Student: The binder covers a mostly helical surface of its target, along with a neighbouring strand and loops. The target is a DUF3887 domain-containing protein from Tenacibaculum, possibly just one domain of it.

Target sequence: MKVLYSSILVLFISFSVFSQSKEDYKSTLDLVKKAFNEKKSTLLHAKFDSKLQKELEAKAFAKSIDSLHDEKGNISTYELIMEDDKEKNYLVEFENGSMLIVLYLSPNGSISKFHIKDY

Starting nanobody, numbered sequentially along the chain: QVQLVESGGGLVQAGDSLRLACAASGITFSNYVMGWFRQAPGKEREYIARIYSSGDSAYYADSVKGRYTISRDNAKNTAYLQMNSLKPEDTANYYCAAVRELRIYPDAEDFQYWGQGTQVTVSS

Predicted starting complex, target first:
């Protein structure tokens, strides 16, 4: 009886953690798309951890993102194409081409890895 | 044709300083992120610093943080690496590299153009 309850509890906890993590990534990619398309990239930058914020401050980040928007147009879709325990790779379709977005979320939900690069 | 040419390497003593320069031609320099890499004999190339076109945002690897300063002069199409408190383990071939600023938070594999390198040797 105790062993059965412990196994069931571990299963439910694992399922809940997986569902939460998946929804956090979807929510973050939806924010990326919205912030990019609306040229409100400071809202995205605010989700970065302190290390990423120091490496590229908000004004410079916004300049780079808006320049990319001018070249590529709006994001239409994104799809997870590869992942491991350290990052997720999304194929992102823009009006004028495709790029990769590499993303990792810390347990607290902040963005701890973020790259936009050629596919 | 894009060219990146490093200069300022040489033989120095531990504790010395050196300033490397990377002169760029064939690009609109203000549209590029500039990076510095190094490779010691028998080691993998190390990504040690980068600087965005504004000059206000920089990244440093932990191995050089506090000792190295990356800078750029967009009017001269030149990036610099000031290296202070040099140690024998800083001995390496130093490369500058460039990537269009449209790559956001670029990592080592994103860099499009590379210099030939300049040797820095730090003796004890």
């Amino acid at each position: 009886m105790k062993v059965l309850y412990s196994s069931i509890l571990v299963l439910f906890i694992s399922f809940s953690v997986f569902s939460q993590s998946k929804e956090d990534y979807k929510s973050t990619l939806d924010l990326v798309k919205k912030a990019f398309n609306e040229k409100k990239s400071t809202l995205l930058h605010a989700k970065f951890d302190s290390k990423l914020q120091k490496e590229l401050e908000a004004k410079a980040f916004a300049k780079s993102i808006d320049s990319l928007h001018d070249e590529k147009g709006n994001i239409s879709t994104y799809e997870l194409i590869m992942e491991d325990d350290k990052e997720k790779n999304y194929l992102v379709e823009f009006e004028n081409g495709s790029m990769l977005i590499v993303l990792y979320l810390s347990p607290n939900g902040s963005i701890s890895k973020f790259h936009i690069k050629d596919y | 044709q894009v060219q990146l040419v490093e200069s300022g390497g040489g033989l120095v003593q531990a504790g010395d300083s050196l300033r490397l320069a990377c002169a760029a031609s064939g690009i609109t320099f203000s549209n590029y992120v500039m990076g510095w890499f190094r490779q010691a004999p028998g080691k993998e190339r190390e990504y040690i610093a980068r600087i965005y076109s504004s000059g206000d945002s920089a990244y440093y690897a932990d191995s050089v943080k506090g000792r190295y300063t990356i800078s750029r002069d967009n009017a001269k199409n030149t990036a610099y690496l000031q290296m202070n408190s040099l140690k024998p383990e800083d001995t390496a071939n130093y490369y500058c590299a460039a990537v269009r600023e449209l790559r956001i938070y670029p990592d080592a594999e994103d860099f499009q153009y590379w210099g030939q390198g300049t040797q820095v040797t730090v003796s004890s």

Tutor: Every structure and binding outcome here comes from computer prediction, with nothing measured at the bench. Each variant is built on the incumbent, the best design so far, and compared with it.

Student: In the binder's CDR3, L102 rests against target S67, L68 and E71. Is L102→E a good idea or a bad one?

Tutor: A very bad one, by prediction. No reliable bound arrangement emerges. Glutamate probably pays for burying its charge beside L68 and the acidic E71.

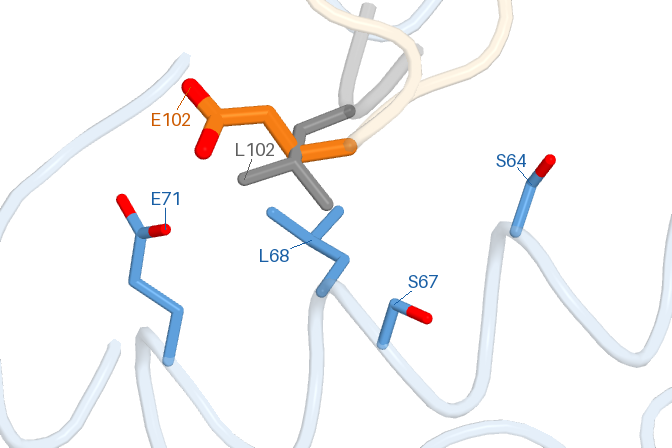
L102→E laid onto the earlier design's pose near target S67, L68 and E71, with the old side chain gray, the new orange and target residues blue. Throughout, dashed lines are the polar contacts of just the one model drawn; the text counts only contacts that most of the models share.

Student: Binder R103 forms a salt bridge with target D118. Does R103→Y weaken or strengthen the grip?

Tutor: It strengthens the predicted grip and becomes the incumbent. Tyrosine lies against target K117 and D118 and hydrogen-bonds to D118, while binder E101 gains a salt bridge with target K63. A flat ring may suit this surface better than a flexible chain.

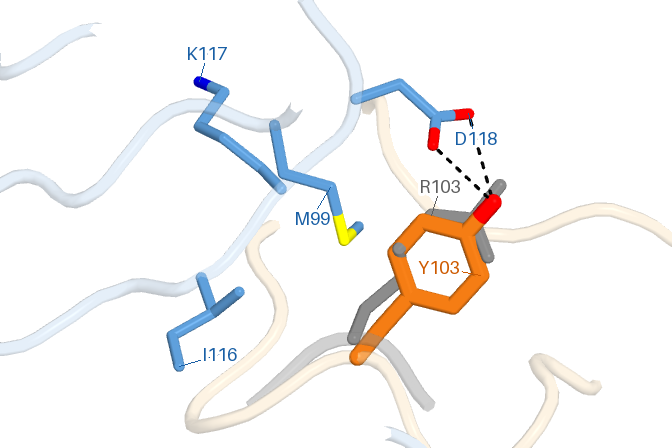
R103→Y beside target K117 and D118.

Student: Binder Y105 sits among target F48, L52, L56 and F114, hydrogen-bonding to the L52 backbone, and binder D107 pairs with target K117. Characterise Y105→F together with D107→E.

Tutor: Improved binding is predicted, and both carry forward. F105 keeps those hydrophobic neighbours, while E107 keeps the salt bridge and reaches target H115. Shedding a hydroxyl in a greasy pocket could help, as could the longer acid, but their effects can't be separated.

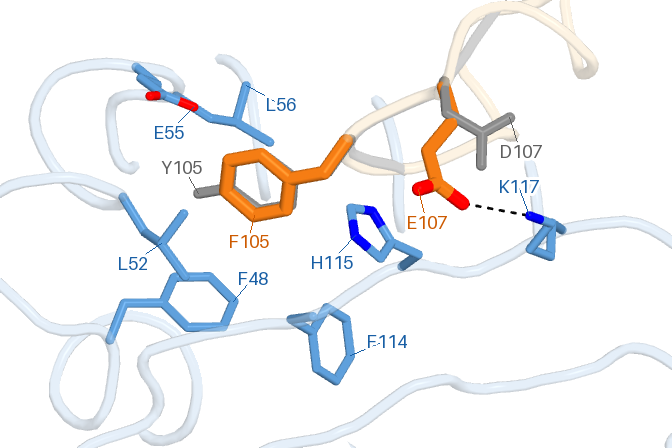
Y105→F and D107→E with target F48, L52, L56, F114, H115 and K117.

Student: Binder R100 makes a salt bridge to target E71. Is R100→F a downgrade?

Tutor: Yes, a large predicted downgrade. Phenylalanine only grazes E71, and binder Y103 loses a contact it has by now with target M99. The missing charge or the rigid ring could be responsible.

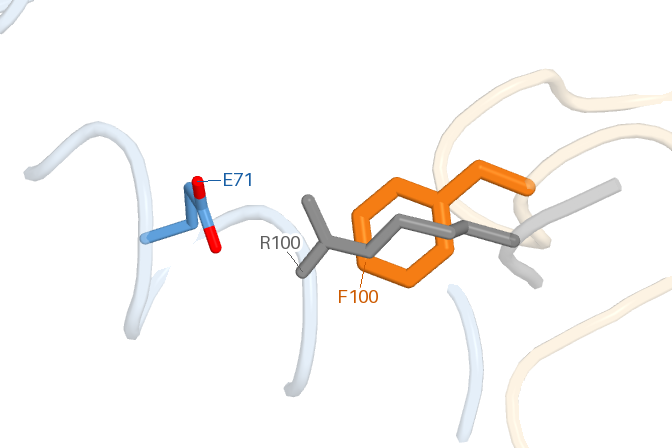
R100→F near target E71.

Student: In CDR1, the backbone of binder S30 hydrogen-bonds to target K63. Good idea or bad, S30→P?

Tutor: Neither, as modelled binding holds steady. Proline preserves the backbone bond, so the side chain seems to matter little. The incumbent keeps serine.

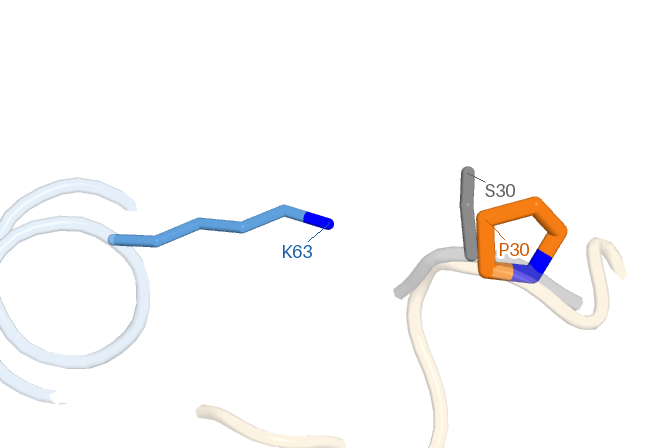
S30→P beside target K63.

Student: Binder Y103 touches target M99, K117 and D118, with a hydrogen bond to D118. Does Y103→W loosen or tighten the hold?

Tutor: It loosens the predicted hold. Tryptophan still meets K117 and D118, but loses M99 and the hydrogen bond. The double ring may be too bulky.

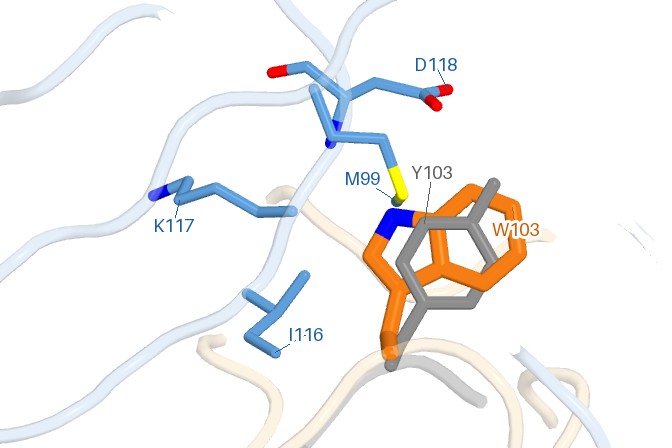
Y103→W with target M99, K117 and D118.

Student: In CDR2, binder S57 nestles against target L56 and hydrogen-bonds to the backbone of target E57. Characterise S57→K.

Tutor: Severely impaired binding in the model. Lysine reaches target K54 and forms a salt bridge with E57, but gives up both original interactions. The charge pair apparently can't replace serine's close fit.

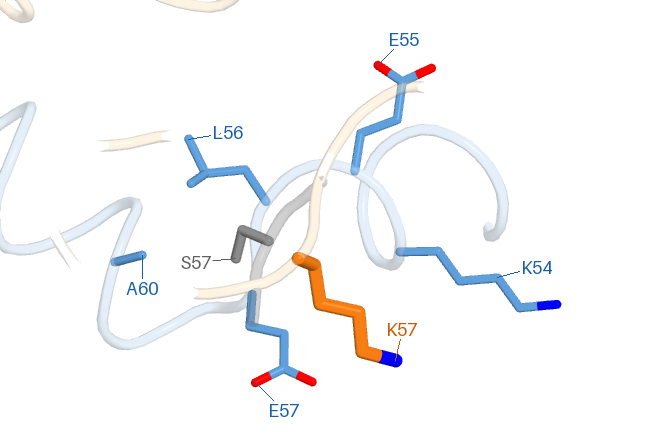
S57→K near target K54, L56 and E57.

Student: Back to binder Y103, lying on target M99, K117 and D118. Is Y103→G a step down?

Tutor: Yes, a steep one by prediction. The ring's contacts vanish, and binder I104 loses touch with target I65. Glycine probably both empties the site and slackens the loop.

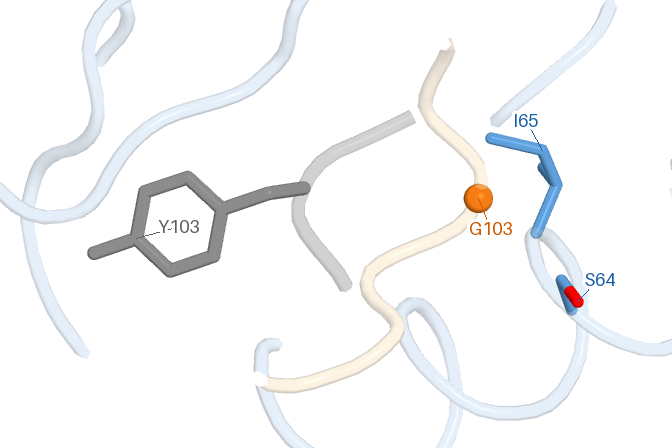
Y103→G near target S64 and I65, with the old binder laid onto the new pose.

Student: What about R100→L, at the binder arginine that pairs with target E71? Good idea or bad?

Tutor: Neither; predicted binding is about level, and arginine stays. Leucine makes no lasting target contact, so the salt bridge looks dispensable. That suggests phenylalanine's trouble is its shape or bulk.

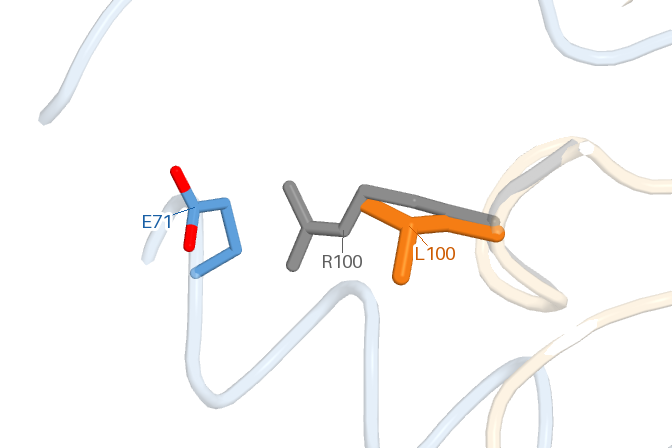
R100→L near target E71.

Student: Binder E101 hydrogen-bonds through its backbone to target S64, while binder A108 has no consistent target contact. Do E101→T and A108→E together weaken or strengthen the grip?

Tutor: They weaken it in the model. Threonine keeps the backbone bond and adds another to S64, and E108 finds no steady partner. Binder L102 loses target E71, and binder Y103 loses target M99. The loop may shift, but neither substitution can be singled out.

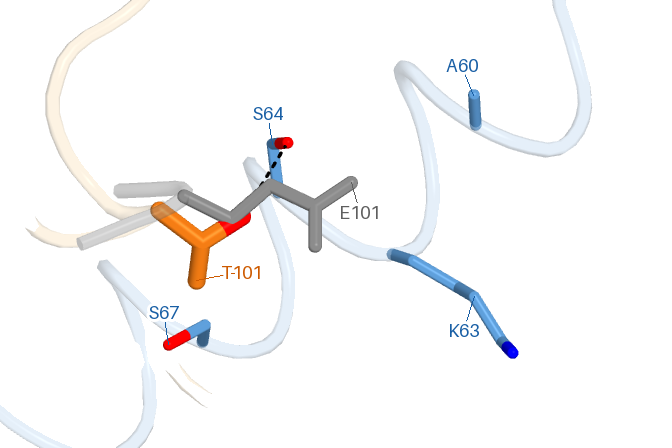
E101→T near target K63, S64 and S67.

Student: Characterise Y103→F, which removes the binder hydroxyl from the ring bonded to target D118.

Tutor: Essentially unchanged predicted binding, so tyrosine remains. Phenylalanine lies on target K117 and D118 without the hydrogen bond or the M99 contact. Those losses alone therefore don't explain tryptophan's result, and ring size seems more important.

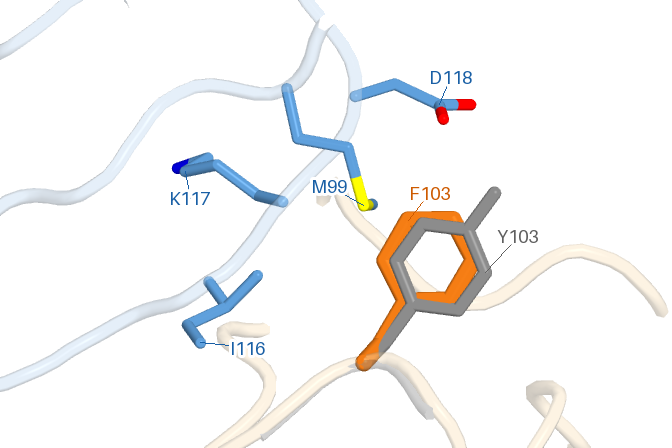
Y103→F with target M99, K117 and D118.

Student: Is the reversion Y103→R a downgrade, replacing the binder ring that covers target M99, K117 and D118?

Tutor: Yes, the model makes it a downgrade. Arginine restores the D118 salt bridge but loses the ring's packing, which again appears to be worth more than a charge pair.

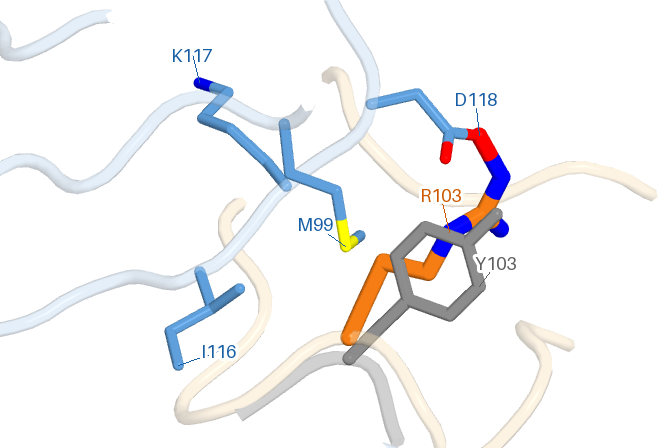
Y103→R with target M99, K117 and D118.

Student: Binder L102 touches target S67, L68, E71 and M99. Binder I104 sits among target F61, S64, I65, F114 and I116, and bonds to I116 backbone to backbone. Is L102→T with I104→D a good idea?

Tutor: The prediction says a very bad one, with no convincing complex. Burying aspartate among hydrophobic residues is probably costly, and threonine offers less nonpolar surface than leucine. Either or both could be responsible.

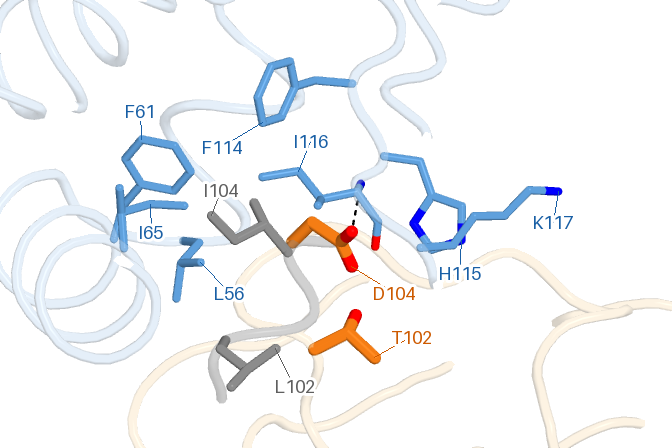
I104→D and L102→T, with target F61, I65, F114 and I116.

Student: Binder D110 leans on target K117. Does D110→E tighten or loosen the hold?

Tutor: Neither, the computed hold is much the same. Glutamate also leans on K117, so either length seems acceptable. Aspartate is retained.

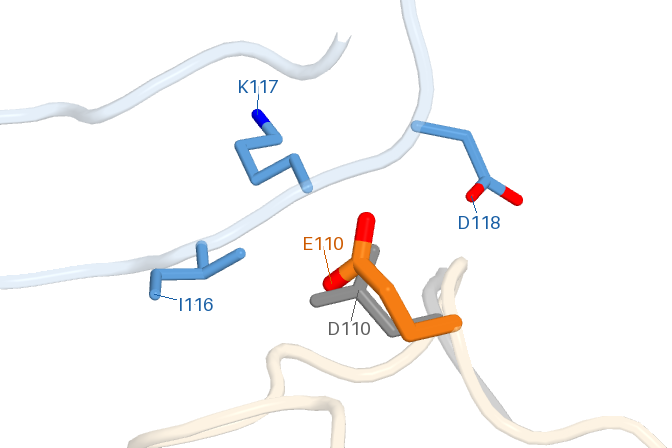
D110→E beside target K117.

Student: In CDR2, binder S54 just brushes target A60. Characterise S54→L.

Tutor: Improved predicted binding, giving a new incumbent. Leucine settles against target K59, A60 and K63, and binder D56 gains contact with target E57. Lysines have long hydrocarbon stems, which with alanine probably offer leucine a nonpolar ledge.

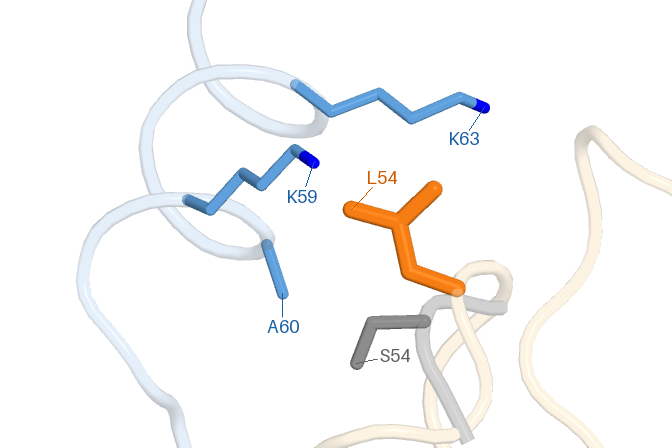
S54→L with target K59, A60 and K63.

Student: Binder S57 still touches target L56 and bonds to the backbone of target E57. Is S57→Q a downgrade?

Tutor: Yes, a major one in the model. Glutamine keeps the backbone bond and adds another to E57, yet loses L56, while binder D56 loses target E57. Lysine also gives up L56, so this spot seems to need a small side chain.

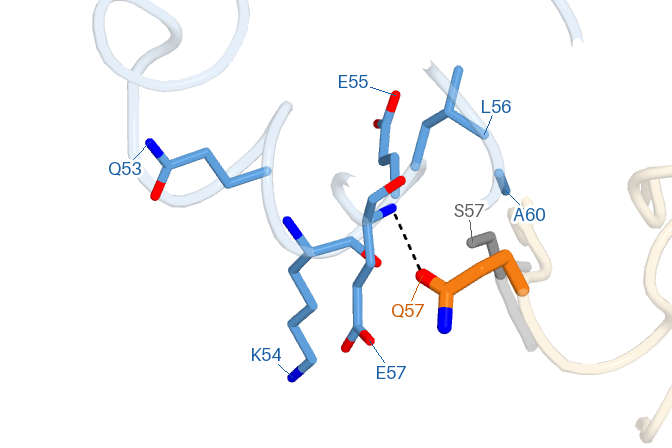
S57→Q near target L56 and E57.

Student: Which design is best overall?

Tutor: The one carrying S54→L, R103→Y, Y105→F and D107→E. It has a confidently modelled interface and is predicted to bind far better than the start.

Final sequence: QVQLVESGGGLVQAGDSLRLACAASGITFSNYVMGWFRQAPGKEREYIARIYSLGDSAYYADSVKGRYTISRDNAKNTAYLQMNSLKPEDTANYYCAAVRELYIFPEAEDFQYWGQGTQVTVSS

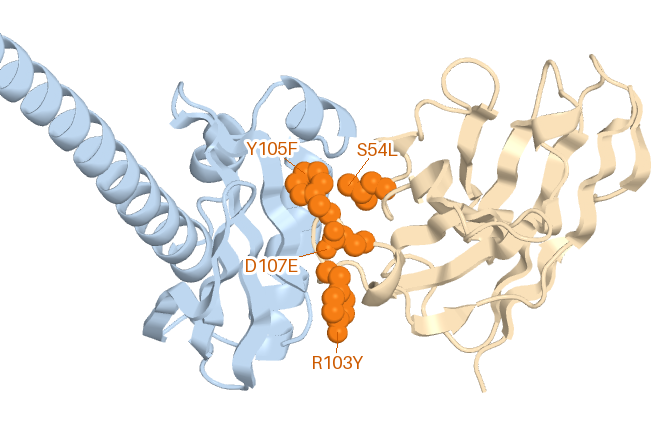
The whole final complex, with the target pale blue, the binder pale orange and side chains that differ from the start as orange spheres.

Student: What does this target want from a binder?

Tutor: The predictions favor a hydrophobic CDR3 core: leucine at 102 against target L68, isoleucine at 104 by target F61 and I116, and phenylalanine at 105 among target F48, L52, L56 and F114. The evidence for 104 and 105 rests on contacts and paired substitutions. They favor tyrosine or phenylalanine at binder 103, leucine at 54 and a small serine at 57. Acids at binder 107 and 110 sit comfortably by target K117, while positions 30 and 100 allow some variation.

They disfavor acids in the core, phenylalanine at 100, long side chains at 57, and glycine, tryptophan or arginine at 103. On this surface, a new salt bridge or hydrogen bond is not predicted to make up for lost close packing.